# Reading a minibinder interface on UPF0201 protein DRJ97_04070

The surface that this binder covers on its target, UPF0201 protein DRJ97_04070, is built from two helical stretches, a little strand and the neighbouring loops. It mixes charged side chains with aromatic and aliphatic ones. The binder is a helical miniprotein of 63 residues.

Target sequence: MGRVTVTVELHPTEDEDKVRRAVENVLEASEWRVEEEGDGLKRLVAASTLHGLNRMREKLRRQRTLDAARYMMKRFSTPDKLVFYLHKQAAYAGYVVFCLPEGESPLGPIEVVVEAQDLKKALDWLAPPTSEGKPKYEVPMPEDP

Starting binder: GRMFKLLVRLAKRFGVSALDVGRINWIEQRKYYAKYGRPLTFSEIEDMLIKEIPKFIKREAAQ

The predicted pose of the binder on its target:
């Protein structure tokens, strides 16, 4: 069973429903909850399965950004999970744009954490290796254990 | 950083969400870069946002 956890900051000058929409423009998530951080800052947290990443997966191919996606997904990952960050304002505009955890998305990024039995297959399913910007091959979504 | 502060200040000034200001900023900077081949400076970003936010407000009011 693949599990996806999504986290994004909600600042006092933002609307909760719009921040949720920014996330939902690029992936599907549910079980939304709010965590208070102090001084009016909140974090929205949600979850999905790998199926929730289908929207992002399709956008990466349409945008032809698989190389950047694969690099960024590998860059912050550990043996136990894939971790990557998406630009929140770009997501609100409908684009999947990877960024650093700090310093690039002005109101904080969308953090995505993927836990699965076969992280290599999940990575290859999301962002396979490319030749001239196109996938060399496509693999099916990893089956849940 | 100073981009965060600009988005928040303009959001408060115009009575809109900082996420809306941020989206306008992202879209317009990319359009500018595509057309002119250089990024906007920080002062140019502020000037652009002051021009574009009222247009956004008008579009929202017309719907």

Every structure and every change in binding described here is a prediction, with nothing measured. Each round mutates the current lead, which at first is the starting binder. Mutated residues always belong to the binder, and the partners they touch belong to the target.

## Round 1

Q: Binder Asp20 forms a salt bridge with target Lys18 and a hydrogen bond to Tyr92, while Trp26 rests on Ala90, Ala93 and Tyr95. What do D20N and W26A do?

A: The pair is predicted to be severely damaging, and no reliable complex emerges. Losing the charge, the broad ring or both could be responsible.

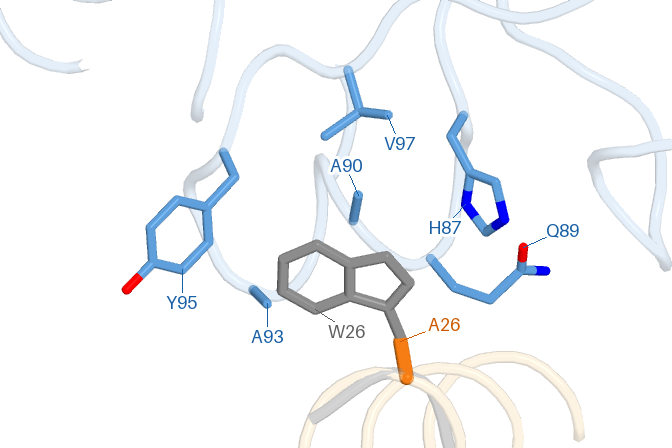
W26A laid onto the earlier design's pose, with the old side chain gray, the new one orange and target residues, including Ala90, Ala93 and Tyr95, blue. Here and below, any dashes link polar atoms that lie close in one sampled model; the discussion ignores those that don't recur across predictions.

## Round 2

Q: Binder Ser17 grazes target Thr13, Glu14, Asp15 and Lys18, and Arg23 lies against Tyr92 and Ala93. How do S17D and R23K fare?

A: They are predicted to be beneficial, and the variant becomes the current lead. From its loop, Asp17 meets Glu14 and Lys18 and hydrogen-bonds to the backbone of Asp15, which may outweigh the closeness of two negative charges. Lys23 keeps the same partners. Elsewhere, binder Trp26 gains His87, while Ala18 loses Leu107 and Leu19 loses Glu14.

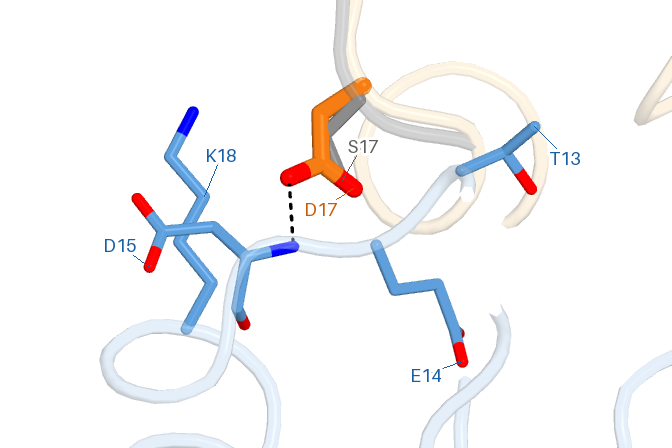
S17D beside target Thr13, Glu14, Asp15 and Lys18.

## Round 3

Q: Binder Lys5 has no lasting partner, and Arg30 touches target Tyr95. What follows from K5E and R30N?

A: The change is predicted to be neutral, so the lead stays. Neither new residue holds a contact, suggesting that Arg30's contact with Tyr95 matters little.

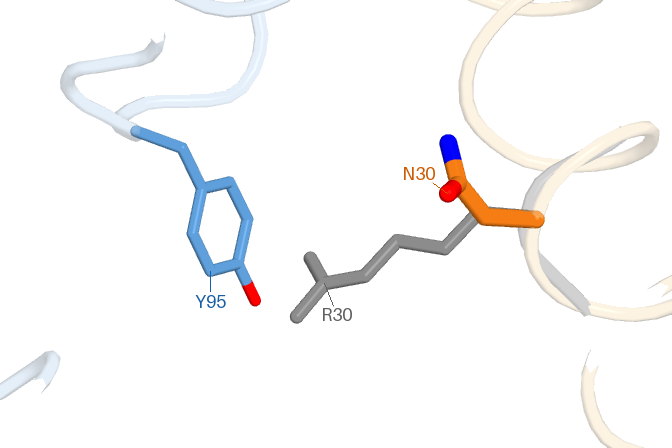
R30N near target Tyr95.

## Round 4

Q: Phe4, in the binder's first helix, sits against target His11, Pro106 and Leu107, and Asp20 pairs with Lys18 and Tyr92. What about F4L with D20E?

A: These mutations are predicted to be tolerated, without gain, and are not kept. Leu4 covers the same patch, Glu20 retains the salt bridge and hydrogen bond, and binder Leu19 regains Glu14. Conserving the chemistry apparently suffices at both sites.

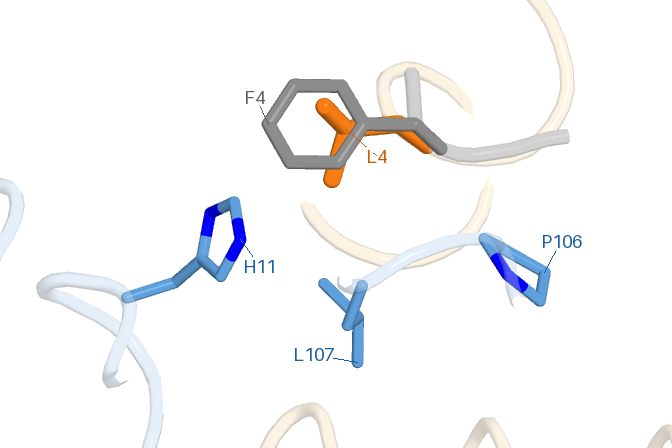
F4L with target His11, Pro106 and Leu107.

## Round 5

Q: Binder Lys12 touches target Thr13, and Lys23 lies along Tyr92 and Ala93. How does the design respond to K12Y and K23Y?

A: It is far inferior by the score. Both tyrosines keep the lysines' partners, so the contacts leave the drop unexplained.

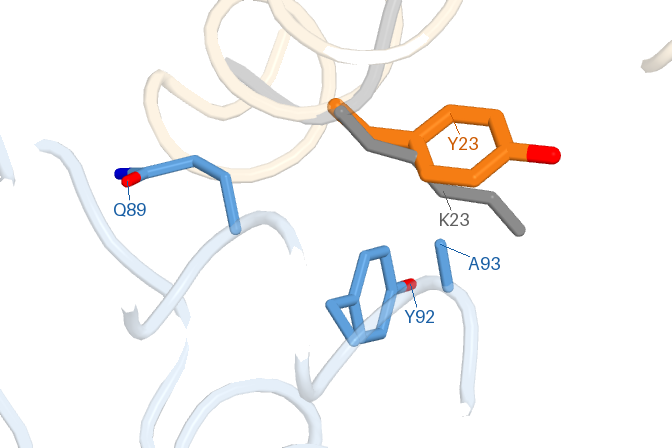
K23Y near target Gln89, Tyr92 and Ala93.

## Round 6

Q: Binder Asp17 engages target Glu14, Lys18 and the Asp15 backbone, whereas Tyr33 has no regular partner. What comes of D17S and Y33F?

A: The pair is predicted to be deleterious. Ser17 only skims the surface, and binder Trp26 loses His87 as Ala18 regains Leu107. The missing backbone hydrogen bond is a likely cause, though Y33F may contribute.

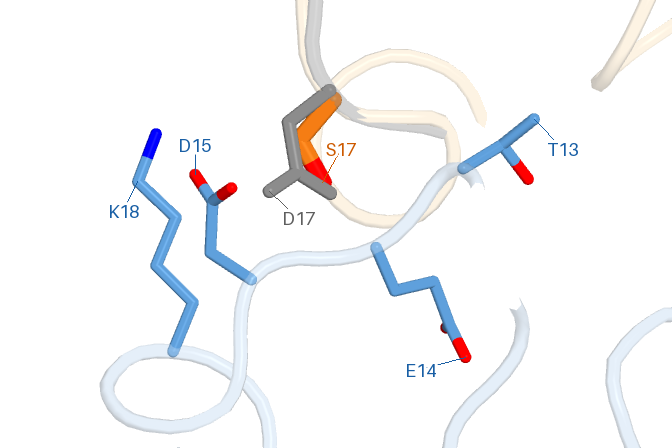
D17S beside target Thr13, Glu14, Asp15 and Lys18.

## Round 7

Q: Binder Ala18 nestles against target Thr13, their backbones hydrogen-bonded, and Lys23 contacts Tyr92 and Ala93. What is the effect of A18N and K23W?

A: Together they are predicted to be highly damaging, and the binder cannot be placed with confidence. The close backbone approach may leave little room for asparagine, or tryptophan may fit poorly at position 23.

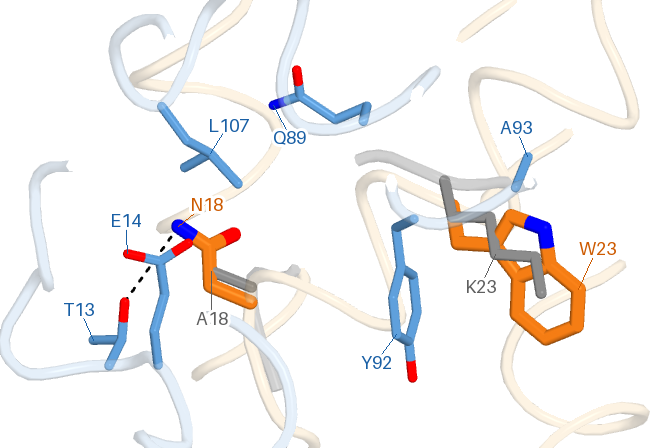
A18N and K23W with target residues including Thr13, Tyr92 and Ala93.

## Round 8

Q: Leu19, early in the binder's second helix, sits among target Lys18, Val19, Lys88, Gln89 and Tyr92, while Asp17 bonds to the Asp15 backbone. How do D17S and L19Q perform?

A: By the score they are greatly inferior, and no dependable pose results. D17S cost less in round 6, which hints that a polar amide is unwelcome where leucine meets the target's nonpolar atoms.

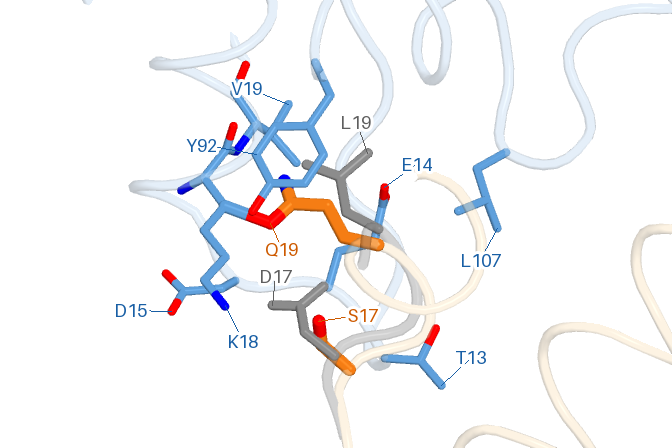
L19Q and D17S with target residues including Asp15, Lys18, Val19 and Tyr92.

## Round 9

Q: Binder Phe4 covers target His11, Pro106 and Leu107, and Trp26 spans His87, Ala90, Ala93 and Tyr95. What happens with F4H and W26T?

A: This combination is predicted to be strongly deleterious, leaving the binding mode uncertain. Both replacements are smaller and more polar, so hydrophobic packing may suffer at either site.

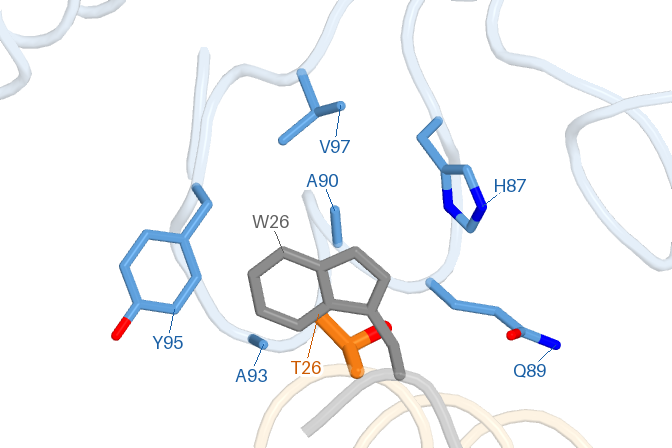
W26T with target residues including His87, Ala90, Ala93 and Tyr95.

## Round 10

Q: Asn25 and Tyr33, both in the binder's second helix, make no persistent contact with the target. What do N25D and Y33K bring?

A: They are predicted to be advantageous and are carried into the current lead. Asp25 just brushes target Gln89, and Lys33 has no steady partner. The contacts do not explain the gain, although altered charge or helix stability might.

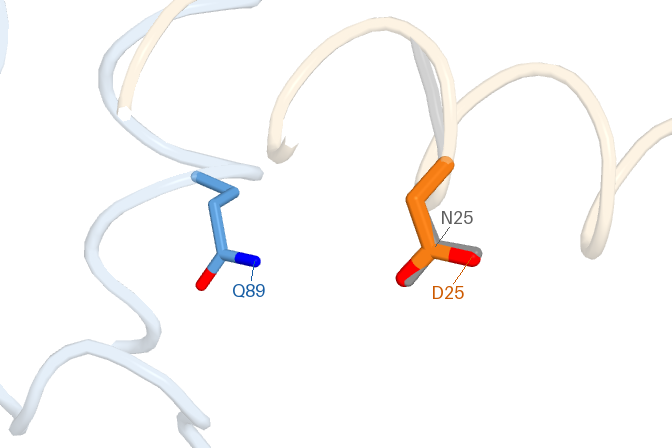
N25D near target Gln89.

## Round 11

Q: Binder Phe4 leans on target His11, Pro106 and Leu107, and Asp20 links to Lys18 and Tyr92. How do F4T and D20L compare?

A: The variant is inferior by the score. Thr4 reaches only Leu107, and Leu20 hardly meets Tyr92, with both polar links gone. Binder Met3, Leu7 and Lys12 lose Pro106, Leu107 and Thr13 respectively, though Trp26 gains Val97. Looser first-helix packing and the lost salt bridge are both plausible causes.

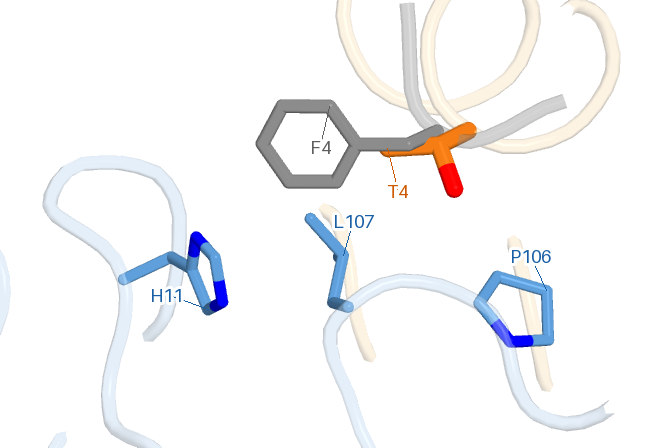
F4T with target His11, Pro106 and Leu107.

## Round 12

Q: Binder Val8 lightly touches target Thr13, one turn from where Phe4 meets His11, Pro106 and Leu107. What results from F4I and V8G?

A: The mutations are predicted to be very damaging. The contacts are unchanged and offer no explanation. Flexible glycine, perhaps together with β-branched isoleucine, may destabilize the first helix.

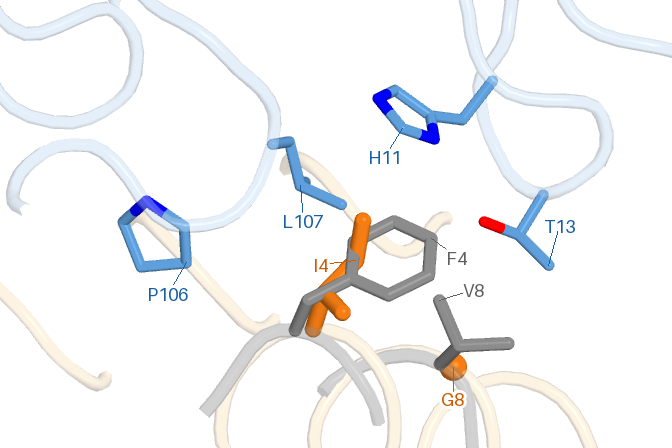
F4I and V8G with target His11, Thr13, Pro106 and Leu107.

## Round 13

Q: Binder Leu7 rests on target Pro106 and Leu107, and Lys23 on Tyr92 and Ala93. Where do L7Q and K23E take the design?

A: The change is predicted to be deleterious. Gln7 keeps Pro106 and hydrogen-bonds to Gln89 but gives up Leu107, while Glu23 retains both partners. The new bond may not repay the lost packing, and the charge reversal could also matter.

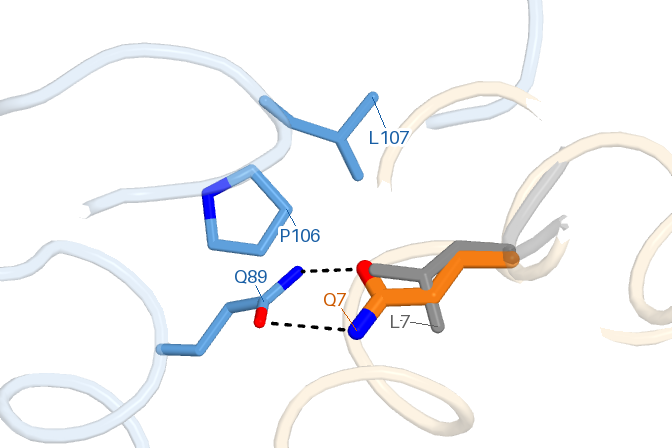
L7Q with target Gln89, Pro106 and Leu107.

## Round 14

Q: With binder Leu7 against target Pro106 and Leu107, and Ala18 bonded through its backbone to Thr13, what do L7K and A18I do?

A: They are far inferior by the score and yield no trustworthy complex. A charge on a nonpolar patch, crowding beside Thr13, or both could account for this.

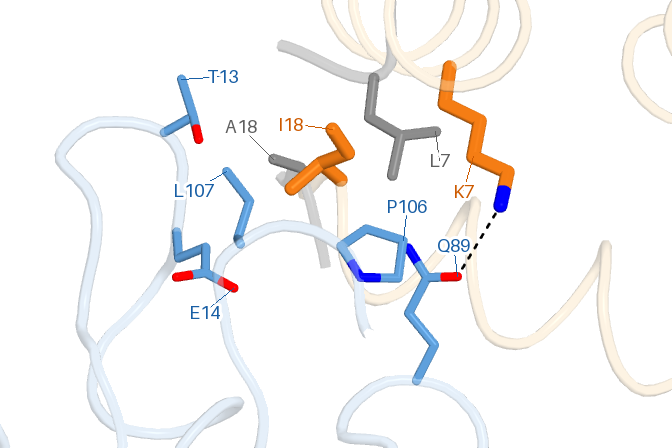
A18I and L7K with target residues including Thr13, Pro106 and Leu107.

## Round 15

Q: Binder Phe4 and Leu7 share target Pro106 and Leu107, and Phe4 also reaches His11. How do F4Y and L7N turn out?

A: This pair is predicted to be severely deleterious. Tyr4 keeps all its partners, whereas Asn7 trades its packing for a hydrogen bond to Gln89. As in round 13, that looks a poor exchange, although the tyrosine hydroxyl may carry its own cost.

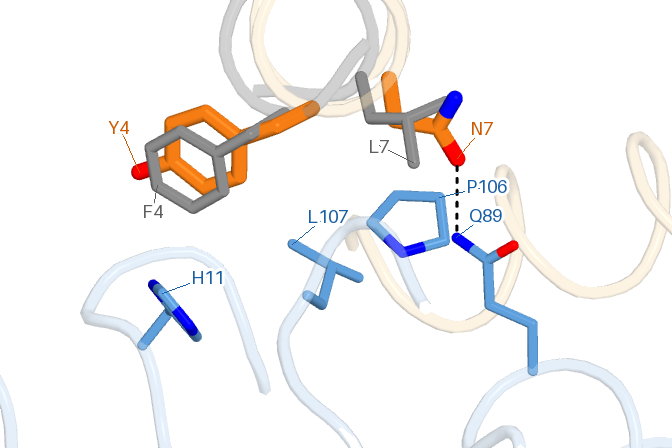
F4Y and L7N with target His11, Gln89, Pro106 and Leu107.

## Round 16

Q: Binder Leu19 is surrounded by target Lys18, Val19, Lys88, Gln89 and Tyr92, and Lys23 adjoins Tyr92 and Ala93. What about L19P and K23R?

A: They are predicted to be highly damaging, with no clear placement of the binder. Arg23 fitted the starting interface, so suspicion falls on proline, which lacks leucine's reach and constrains the backbone.

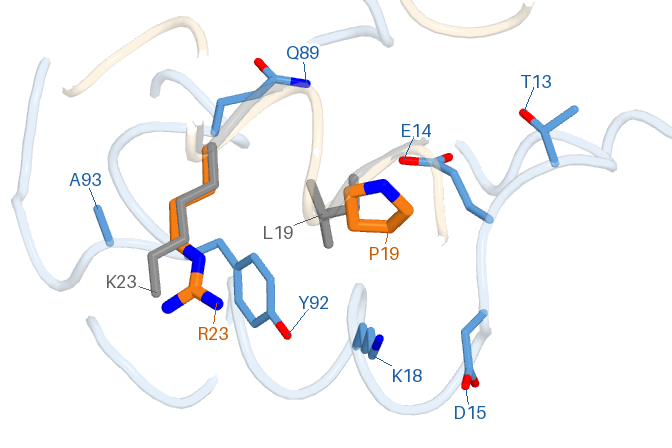
L19P and K23R with target residues including Lys18, Gln89, Tyr92 and Ala93.

## Round 17

Q: Binder Asp17 contacts target Glu14, Asp15 and Lys18, and Asp25 skims Gln89. What follows from D17I and D25Y?

A: The variant is greatly inferior by the score, and its pose is unresolved. An isoleucine side chain cannot hydrogen-bond to the Asp15 backbone, which may be part of the reason, and the bulk of Tyr25 may add to it.

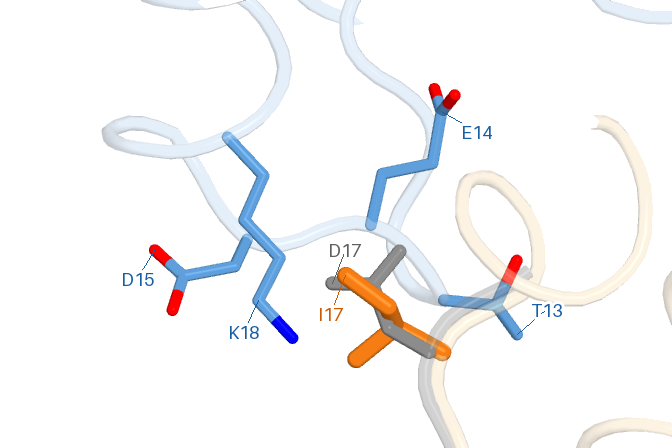
D17I laid onto the earlier design's pose, beside target Thr13, Glu14, Asp15 and Lys18.

## The final design and its interface

The best design is the lead from round 10, carrying S17D, R23K, N25D and Y33K. It is far superior to the start by the score, and its interface is predicted with confidence.

Final binder: GRMFKLLVRLAKRFGVDALDVGKIDWIEQRKYKAKYGRPLTFSEIEDMLIKEIPKFIKREAAQ

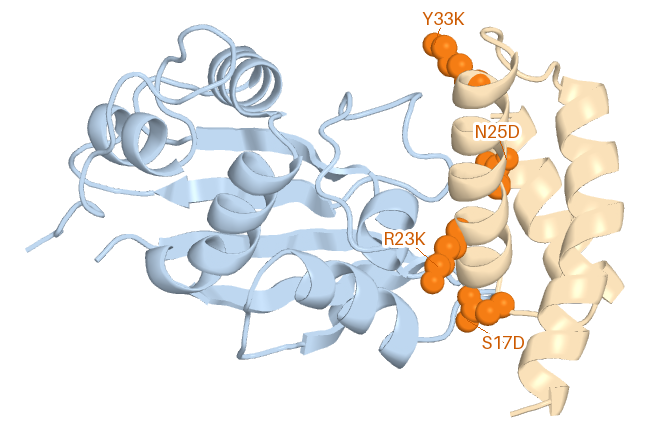
The whole final complex, with the target pale blue, the binder pale orange and side chains that differ from the start as orange spheres.

Because mutations came in pairs, preferences at single positions are inferences. The predictions favor hydrophobic binder residues at three sites. Phe4 or Leu4, with Met3 and Leu7, covers the patch around target Pro106 and Leu107. Leu19 sits between the target's helical stretches, and Trp26 lies over target His87, Ala90, Ala93 and Tyr95.

Around these, they favor Asp17 for the target's Asp15 backbone, a small Ala18 against target Thr13, and Asp or Glu at position 20 for target Lys18 and Tyr92. A flexible, positive side chain appears to suit binder position 23, and Asp25 with Lys33 is favored despite making little contact.

Designs are predicted to fare worse when they include polar residues at binder positions 4, 7 or 19, extra bulk at 18, an uncharged residue at 17 or 20, an aromatic or acidic one at 23, or a small one at 26. Glycine at 8 and proline at 19, both within helices, also look best avoided.